The chosen site on this Paenibacillus phosphotransferase poses a mixed chemical problem: a helix bearing leucine and methionine lies beside loops rich in charged residues. A binder must cover nonpolar surface while compensating any polar groups it shields from water.

Target sequence: MGANWDDESIAREALKQFPVHRERLVYLGKSDNVTFQVKTKQESLNYLMKLHYATKGSHSQKAVESELLWLEALAADTTLTVPSPVRNRDNGLTAELAINASRESIVVTLHRWVNGELLDREPTPGETRSLAQLMAALHKHAMEWDAPAGFAR

Starting 91-residue minibinder: GYYASINELYVKNGEFFADDISGPYPSDDEPFTIDELIEKVKKLLKKKNLKKWQRYLIRQILKVLKKLKEEGDPEWEAFEMLVKSLERQLS

Backbone model:
């Protein structure tokens, strides 16, 4: 992470590249990615923003774009609830920002918000079976889907 | 075969939603027997660096798989991809 920019400043700047009108950014946490909830005036129209710090150059951006292409396909082909990508103002899947004097850049993605609670308890048996069925459905789609040319795996 | 990776999980109305879905990734996996699957889950549960949510989930997976085996219920087959995904995340 660059010493000159904090995560919220990066999120605010990146959001300008997407066709949304934020009311507030809510920091959600950091794991492999830094995530924010993007709240709008319409409570039913919120988003999830991800800051992808583990990317380097176009190869990393291509991998992120490939994952989002699959999410779009899942949303189109199935009834699964997935965090569908929101394309930027140039119809691209990602935003890229230079974030400090070291010339490091970060890839940013925006997704439709899926209402739910982060799992912070033991799941029930029914919830566990539901997750297994979700994974099986993802696998089934992966086996049948014809990825576009140039898709990075 | 193919697999997906899950890094963040959300629950709504008794159902899970995966937030951080990656894939599809090529896989050279062979099907497991129910006993092989249960043994894999037991090994995952013994890992020292489990996050709290992972430990909770893996513990419940083991309970459900044991019950499905006792009942002779083939639904256990649906768990193969979930277990493989956890193995890859934790390896």
């Amino acid at each position: 992470m660059g010493a000159n920019w904090d995560d919220e400043s990066i999120a605010r700047e990146a959001l300008k590249q997407f066709p949304v009108h934020r009311e507030r950014l809510v920091y959600l946490g950091k794991s492999d990615n830094v995530t924010f909830q993007v709240k709008t005036k319409q409570e039913s129209l919120n988003y999830l923003m991800k800051l992808h710090y583990a990317t380097k150059g176009s190869h990393s951006q291509k991998a992120v774009e490939s994952e989002l292409l699959w999410l779009e396909a899942l949303a189109a082909d199935t009834t699964l609830t997935v965090p569908s990508p929101v394309r930027n103002r140039d119809n691209g899947l990602t935003a890229e920002l230079a974030i400090n004097a070291s010339r490091e850049s970060i890839v940013v993605t925006l997704h439709r918000w899926v209402n739910g609670e982060l799992l912070d308890r033991e799941p029930t048996p029914g919830e566990t079976r539901s997750l297994a069925q979700l994974m099986a459905a993802l696998h089934k789609h992966a086996m049948e889907w014809d990825a576009p040319a140039g898709f990075a795996r | 075969g193919y697999y997906a990776s899950i890094n963040e999980l959300y629950v709504k109305n008794g159902e899970f939603f995966a937030d951080d879905i990656s894939g599809p990734y090529p896989s050279d996996d062979e099907p497991f027997t129910i006993d092989e699957l249960i043994e894999k889950v037991k090994k995952l549960l013994k890992k020292k660096n489990l996050k709290k949510w992972q430990r909770y989930l893996i513990r419940q997976i083991l309970k459900v798989l044991k019950k499905l085996k006792e009942e002779g219920d083939p639904e256990w087959e649906a768990f193969e991809m979930l277990v493989k995904s956890l193995e890859r995340q934790l390896s």

Every structure and binding outcome described here is computed rather than measured. Each mutant is made from the baseline, the best binder so far, and its mutations are carried forward only where stated.

## Mutant 1

The loop mutation A4Y is expected to enhance affinity and enters the baseline. Alanine contacts target Trp70 and Leu138, whereas tyrosine keeps Trp70, reaches Met135 and hydrogen-bonds to His139. A larger side chain plausibly covers this nonpolar patch better.

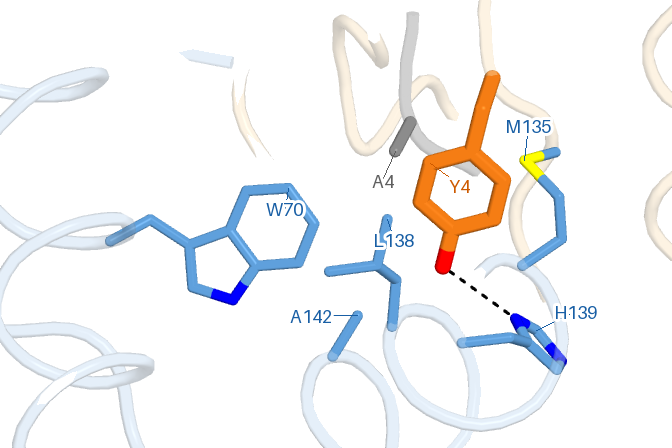
A4Y beside target Trp70, Met135 and His139, with the old side chain gray, the new orange and the target blue. In every panel, a dashed line is a polar contact in that particular model; the text follows the consensus of the predictions, so the two can differ.

## Mutant 2

Together, I21V, Y56W and L57R are expected to reduce affinity sharply. Binder Ile21 and Leu57 originally meet nonpolar residues of the target helix, but the mutant cannot be placed reliably. Charge introduced beside target Leu131 is a possible cause, though no mutation is isolated.

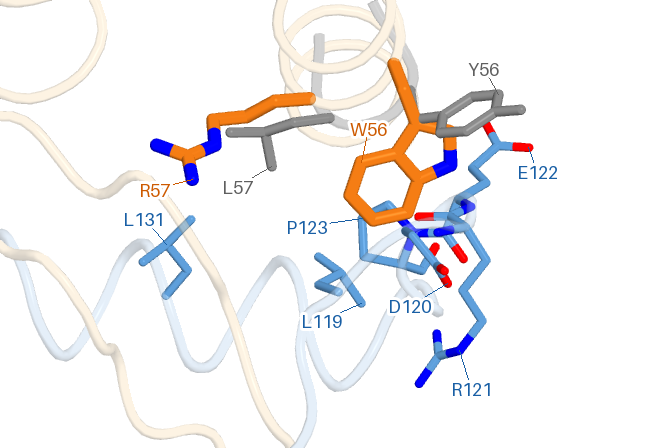
Y56W and L57R superimposed on the baseline pose, near target Arg121 and Leu131.

## Mutant 3

K12M, R59A and L82E are expected to reduce affinity greatly, and the binding mode becomes uncertain. Binder Leu82, in helix 3, lies against target Leu131, Ala132 and Met135, where a carboxylate would probably be costly to bury. Losing binder Arg59's salt bridge to target Glu122 may contribute.

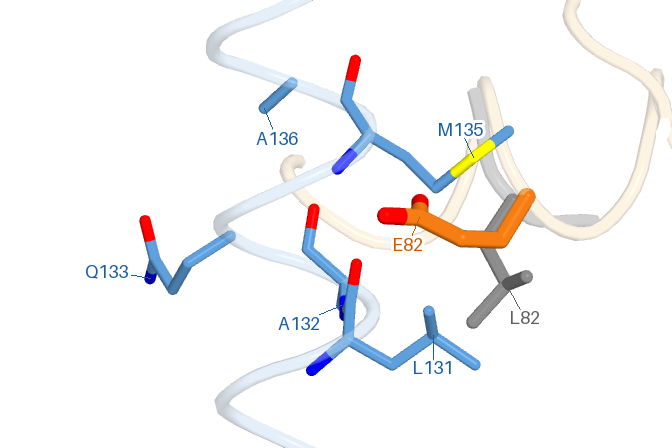
L82E overlaid on the baseline pose, near target Leu131, Ala132 and Met135.

## Mutant 4

The combination of F16L, D19R and Y56F is expected to enhance affinity, and all three are retained. In strand 3, binder Leu16 keeps target Leu119 and Leu131 and adds a backbone hydrogen bond to Ser130. Binder Arg19 reaches target Trp113 and bonds to Val114's backbone, replacing an aspartate beside nonpolar Leu71 and Pro83. Position 56 keeps its partners. Credit cannot be apportioned.

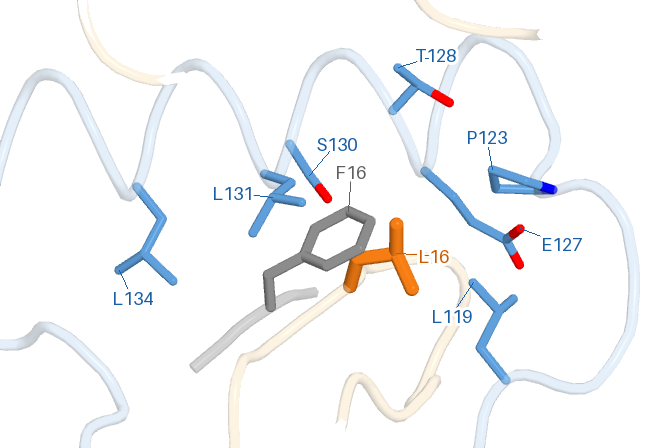
F16L among target Leu119, Pro123, Ser130 and Leu131.

## Mutant 5

R19V is expected to reduce affinity. Valine touches target Val114 but gives up Trp113 and the backbone hydrogen bond, suggesting that arginine's reach and donor groups suit this position.

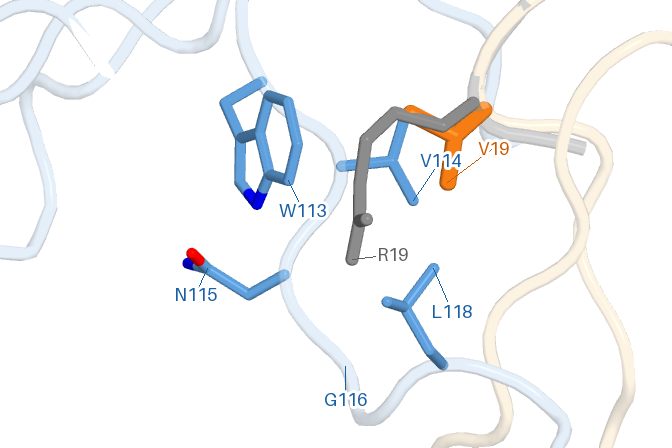
R19V beside target Trp113 and Val114.

## Mutant 6

With F56W and R59W in helix 2, predicted affinity is essentially unchanged. Binder Trp56 meets the same target loop, Asp120 to Glu122, while position 59 now only grazes Glu122. The larger rings apparently find little extra surface.

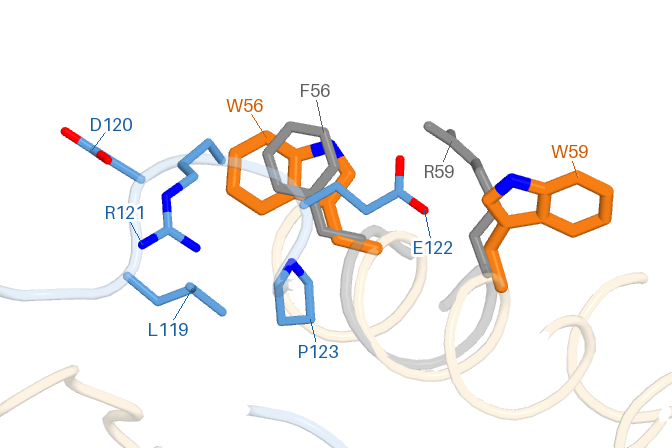
F56W and R59W along target Asp120, Arg121 and Glu122.

## Mutant 7

Pairing P24V with Q60Y is expected to reduce affinity severely. Loop position 24 loses target Trp70 and Ala142. Binder Gln60 nestles along target Glu122 to Pro125 and bonds to Pro123's backbone, whereas tyrosine retains only Pro125. Either loss could be responsible.

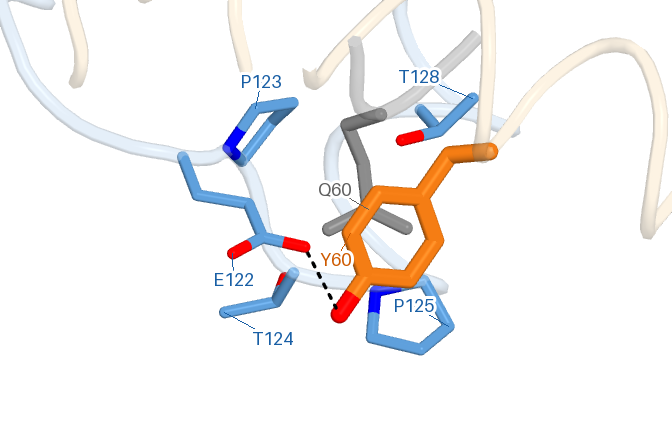
Q60Y near target Pro123, Pro125 and Thr128.

## Mutant 8

E15R, L16Y and R19M, all in strand 3, are expected to reduce affinity markedly. Position 15 loosens from target Ser130, position 16 loses its backbone bond to that serine, and methionine cannot reproduce arginine's bond to target Val114. Much nonpolar contact survives, which suggests the polar losses matter.

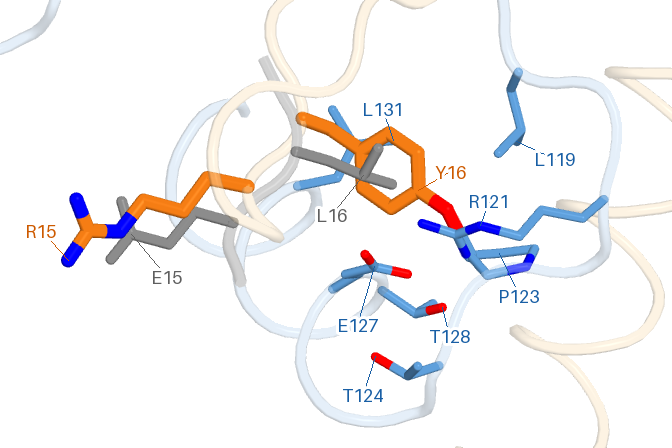
L16Y and E15R near target Leu119, Glu127 and Leu131.

## Mutant 9

V11L leaves expected affinity about level. Leucine adds contact with target Leu119, while strand 2 keeps its main-chain hydrogen bond to target Glu117, an interaction either residue can supply.

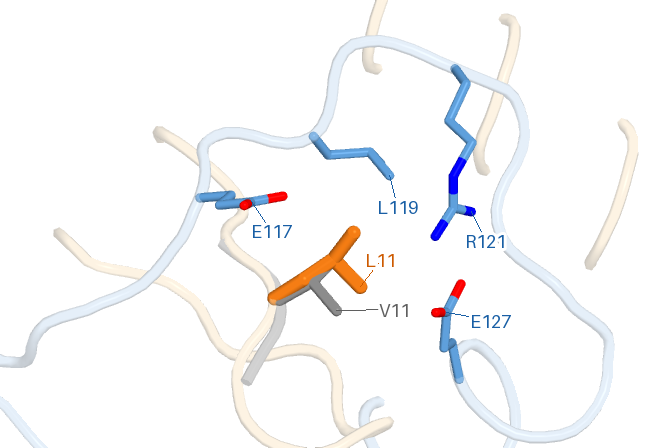
V11L beside target Glu117, Leu119 and Glu127.

## Mutant 10

Introducing G14E, P26E and S85V is expected to reduce affinity. Binder Val85 gains contact with target Met135, but position 26 largely releases target Arg153. Binder Glu14 also sits near target Glu127, where like charges may repel.

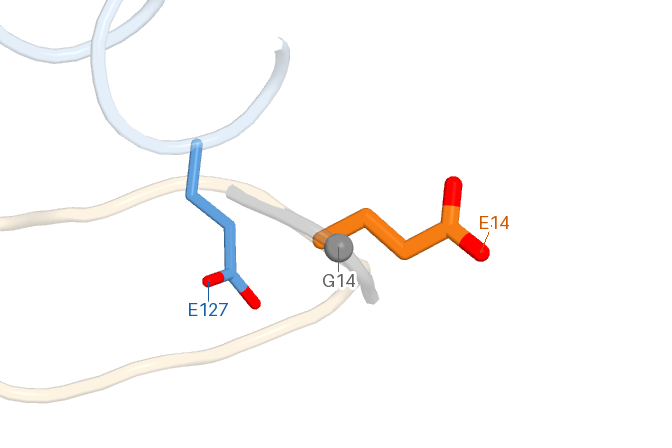
G14E near target Glu127.

## Mutant 11

Y4V with R59K has little effect on predicted affinity. Valine retains only target Trp70, and lysine scarcely reaches target Glu122. Tyrosine's bond to target His139 thus seems dispensable, although new contacts elsewhere may compensate.

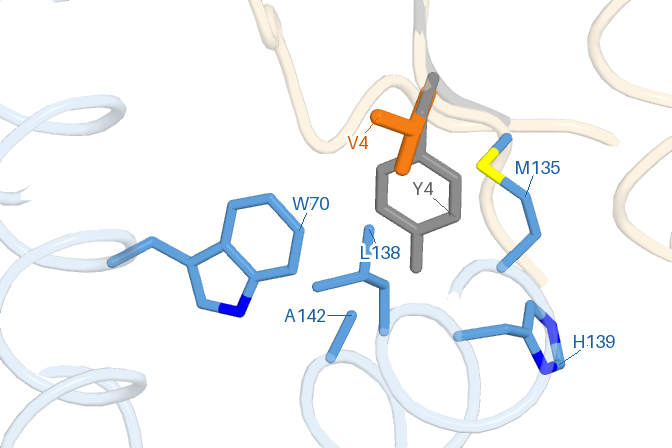
Y4V beside target Trp70, Met135 and His139.

## Mutant 12

After L9I and D20S, affinity is expected to stay similar. Binder Ile9 loses target Leu131 but preserves the main-chain bond to Leu119. Serine replaces the salt bridge to target Lys50 with a hydrogen bond, so charge appears optional there.

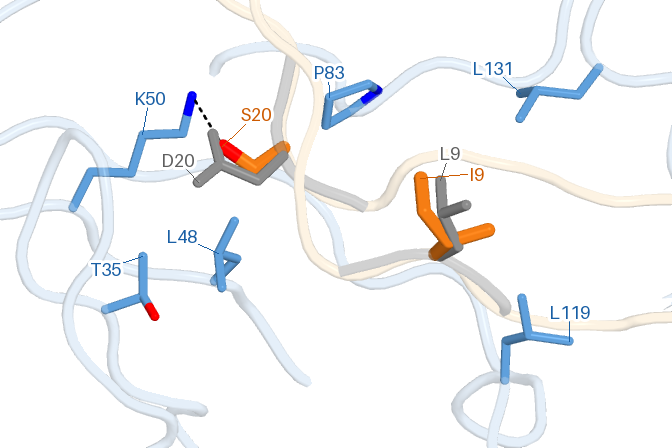
L9I and D20S with target Lys50, Leu119 and Leu131.

## Mutant 13

Y2W, K12T and L16Y are expected to reduce affinity steeply. Tryptophan loses target Ala142, Met143 and the hydrogen bond to Arg153, while position 12 remains peripheral. Binder Tyr16 again lacks the backbone bond to target Ser130, making it suspect, although it is never tested alone.

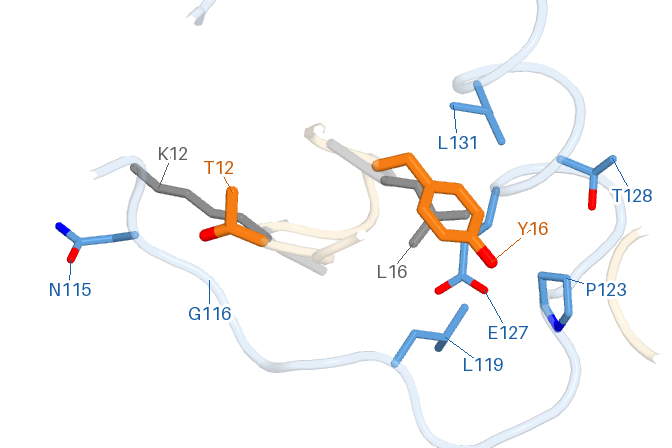
L16Y and K12T near target Asn115, Leu119 and Leu131.

## Mutant 14

Combined, I21Y, S22K and L82F are expected to reduce affinity. Binder Tyr21 loses target Leu71 and Val82, binder Lys22 forfeits serine's bond to target Lys50, and binder Phe82 loses target Ala132. Rigid rings may fit these surfaces less closely than branched aliphatic chains.

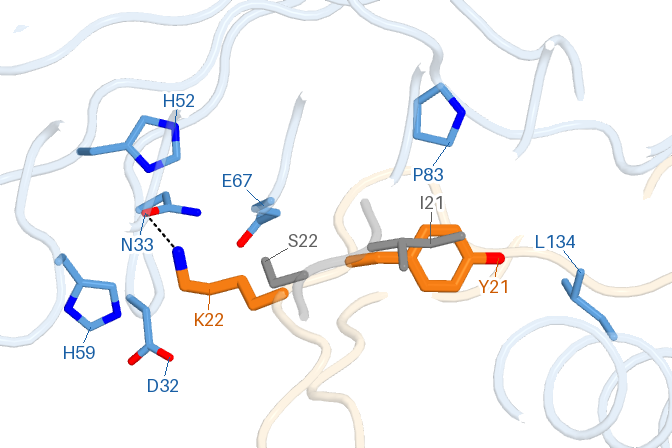
I21Y and S22K near target Asp32, Glu67 and Pro83.

## Mutant 15

Y10V and M81Q are expected to enhance affinity, and both join the baseline. In strand 2, position 10 shifts from target Val114 and Asn115 toward Glu117. Binder Gln81 keeps methionine's target partners, Met135 and His139. Valine's preference for strands may help, but the contacts do not clearly explain the gain.

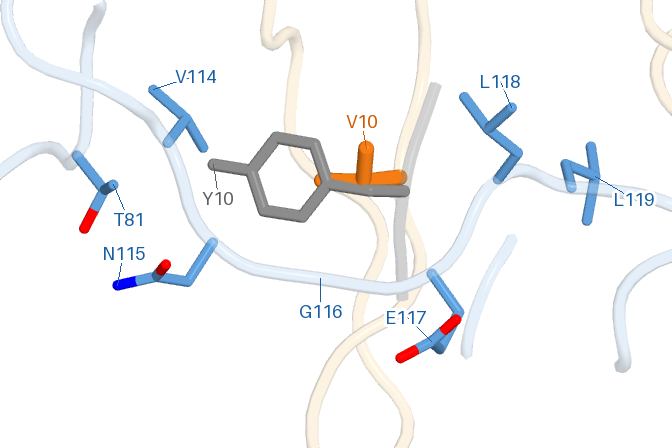
Y10V along target Val114, Asn115, Gly116 and Glu117.

## Mutant 16

For D20F, no appreciable change in affinity is predicted. The ring lies against target Thr35, Leu48 and Lys50, perhaps offsetting the lost salt bridge with nonpolar contact.

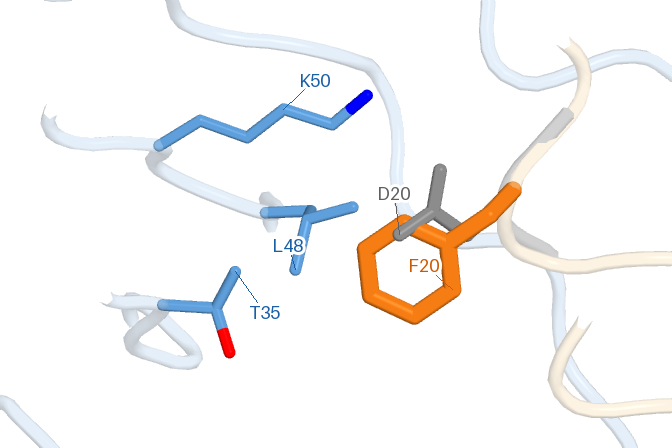
D20F against target Thr35, Leu48 and Lys50.

## Mutant 17

Q81G is expected to leave affinity roughly as it is. Glycine only brushes target Met135, and both it and binder Tyr4 now miss target His139. The side chain at position 81 apparently contributes little.

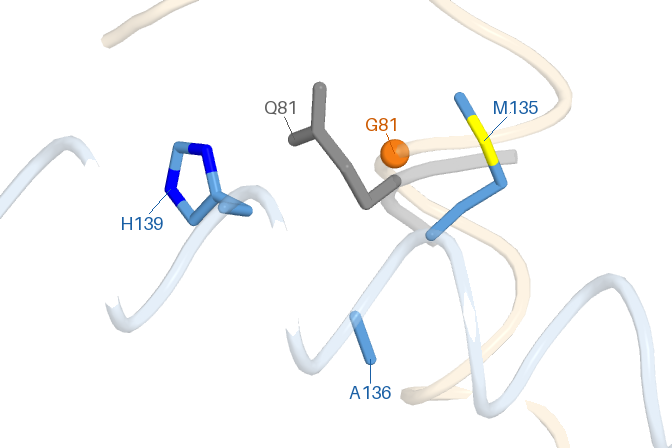
Q81G beside target Met135, Ala136 and His139.

## Mutant 18

A18V makes little difference to expected affinity. Valine firms up alanine's faint contact with target Leu134, apparently too small a gain to matter.

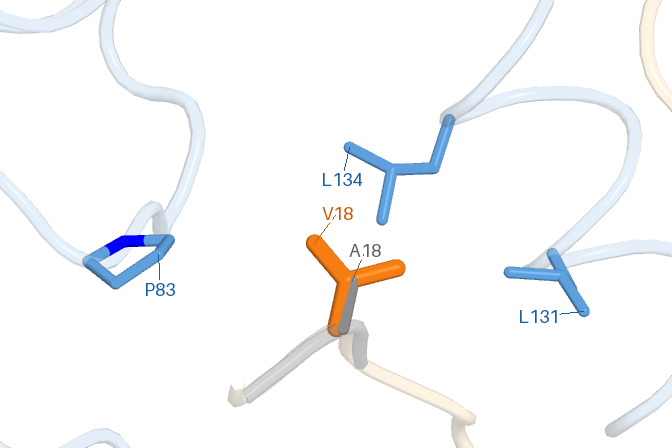
A18V near target Pro83, Leu131 and Leu134.

## The resulting design

Mutant 15 is the best design overall. It carries A4Y, Y10V, F16L, D19R, Y56F and M81Q, which together are expected to enhance affinity greatly over the start, and its interface is modelled with confidence.

Final sequence: GYYYSINELVVKNGELFARDISGPYPSDDEPFTIDELIEKVKKLLKKKNLKKWQRFLIRQILKVLKKLKEEGDPEWEAFEQLVKSLERQLS

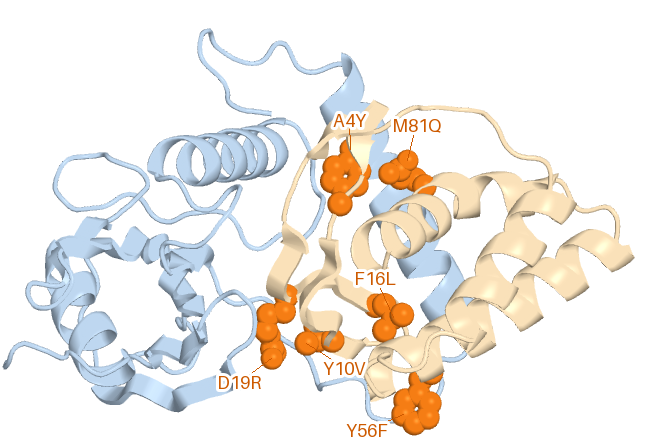
The final complex, with the target pale blue, the binder pale orange and mutated side chains as orange spheres.

The predictions favor aliphatic side chains at binder positions 16, 21, 57 and 82, covering target Leu131 and Met135, and something larger than alanine at position 4, beside target Trp70. Around this core they favor hydrogen bonds to the target backbone: from binder Arg19 to Val114, from binder Gln60 to Pro123, and between the main chain of position 11 and Glu117. Binder Tyr2 and Pro24 appear worth keeping, while positions 11, 18, 20 and 81 tolerate substitution and position 56 accepts different aromatic rings.

The predictions disfavor replacing binder Arg19 with valine. More tentatively, because these mutations occur only in combination, they disfavor charge at positions 57 and 82, glutamate at 14, and tyrosine at 16, 21 or 60.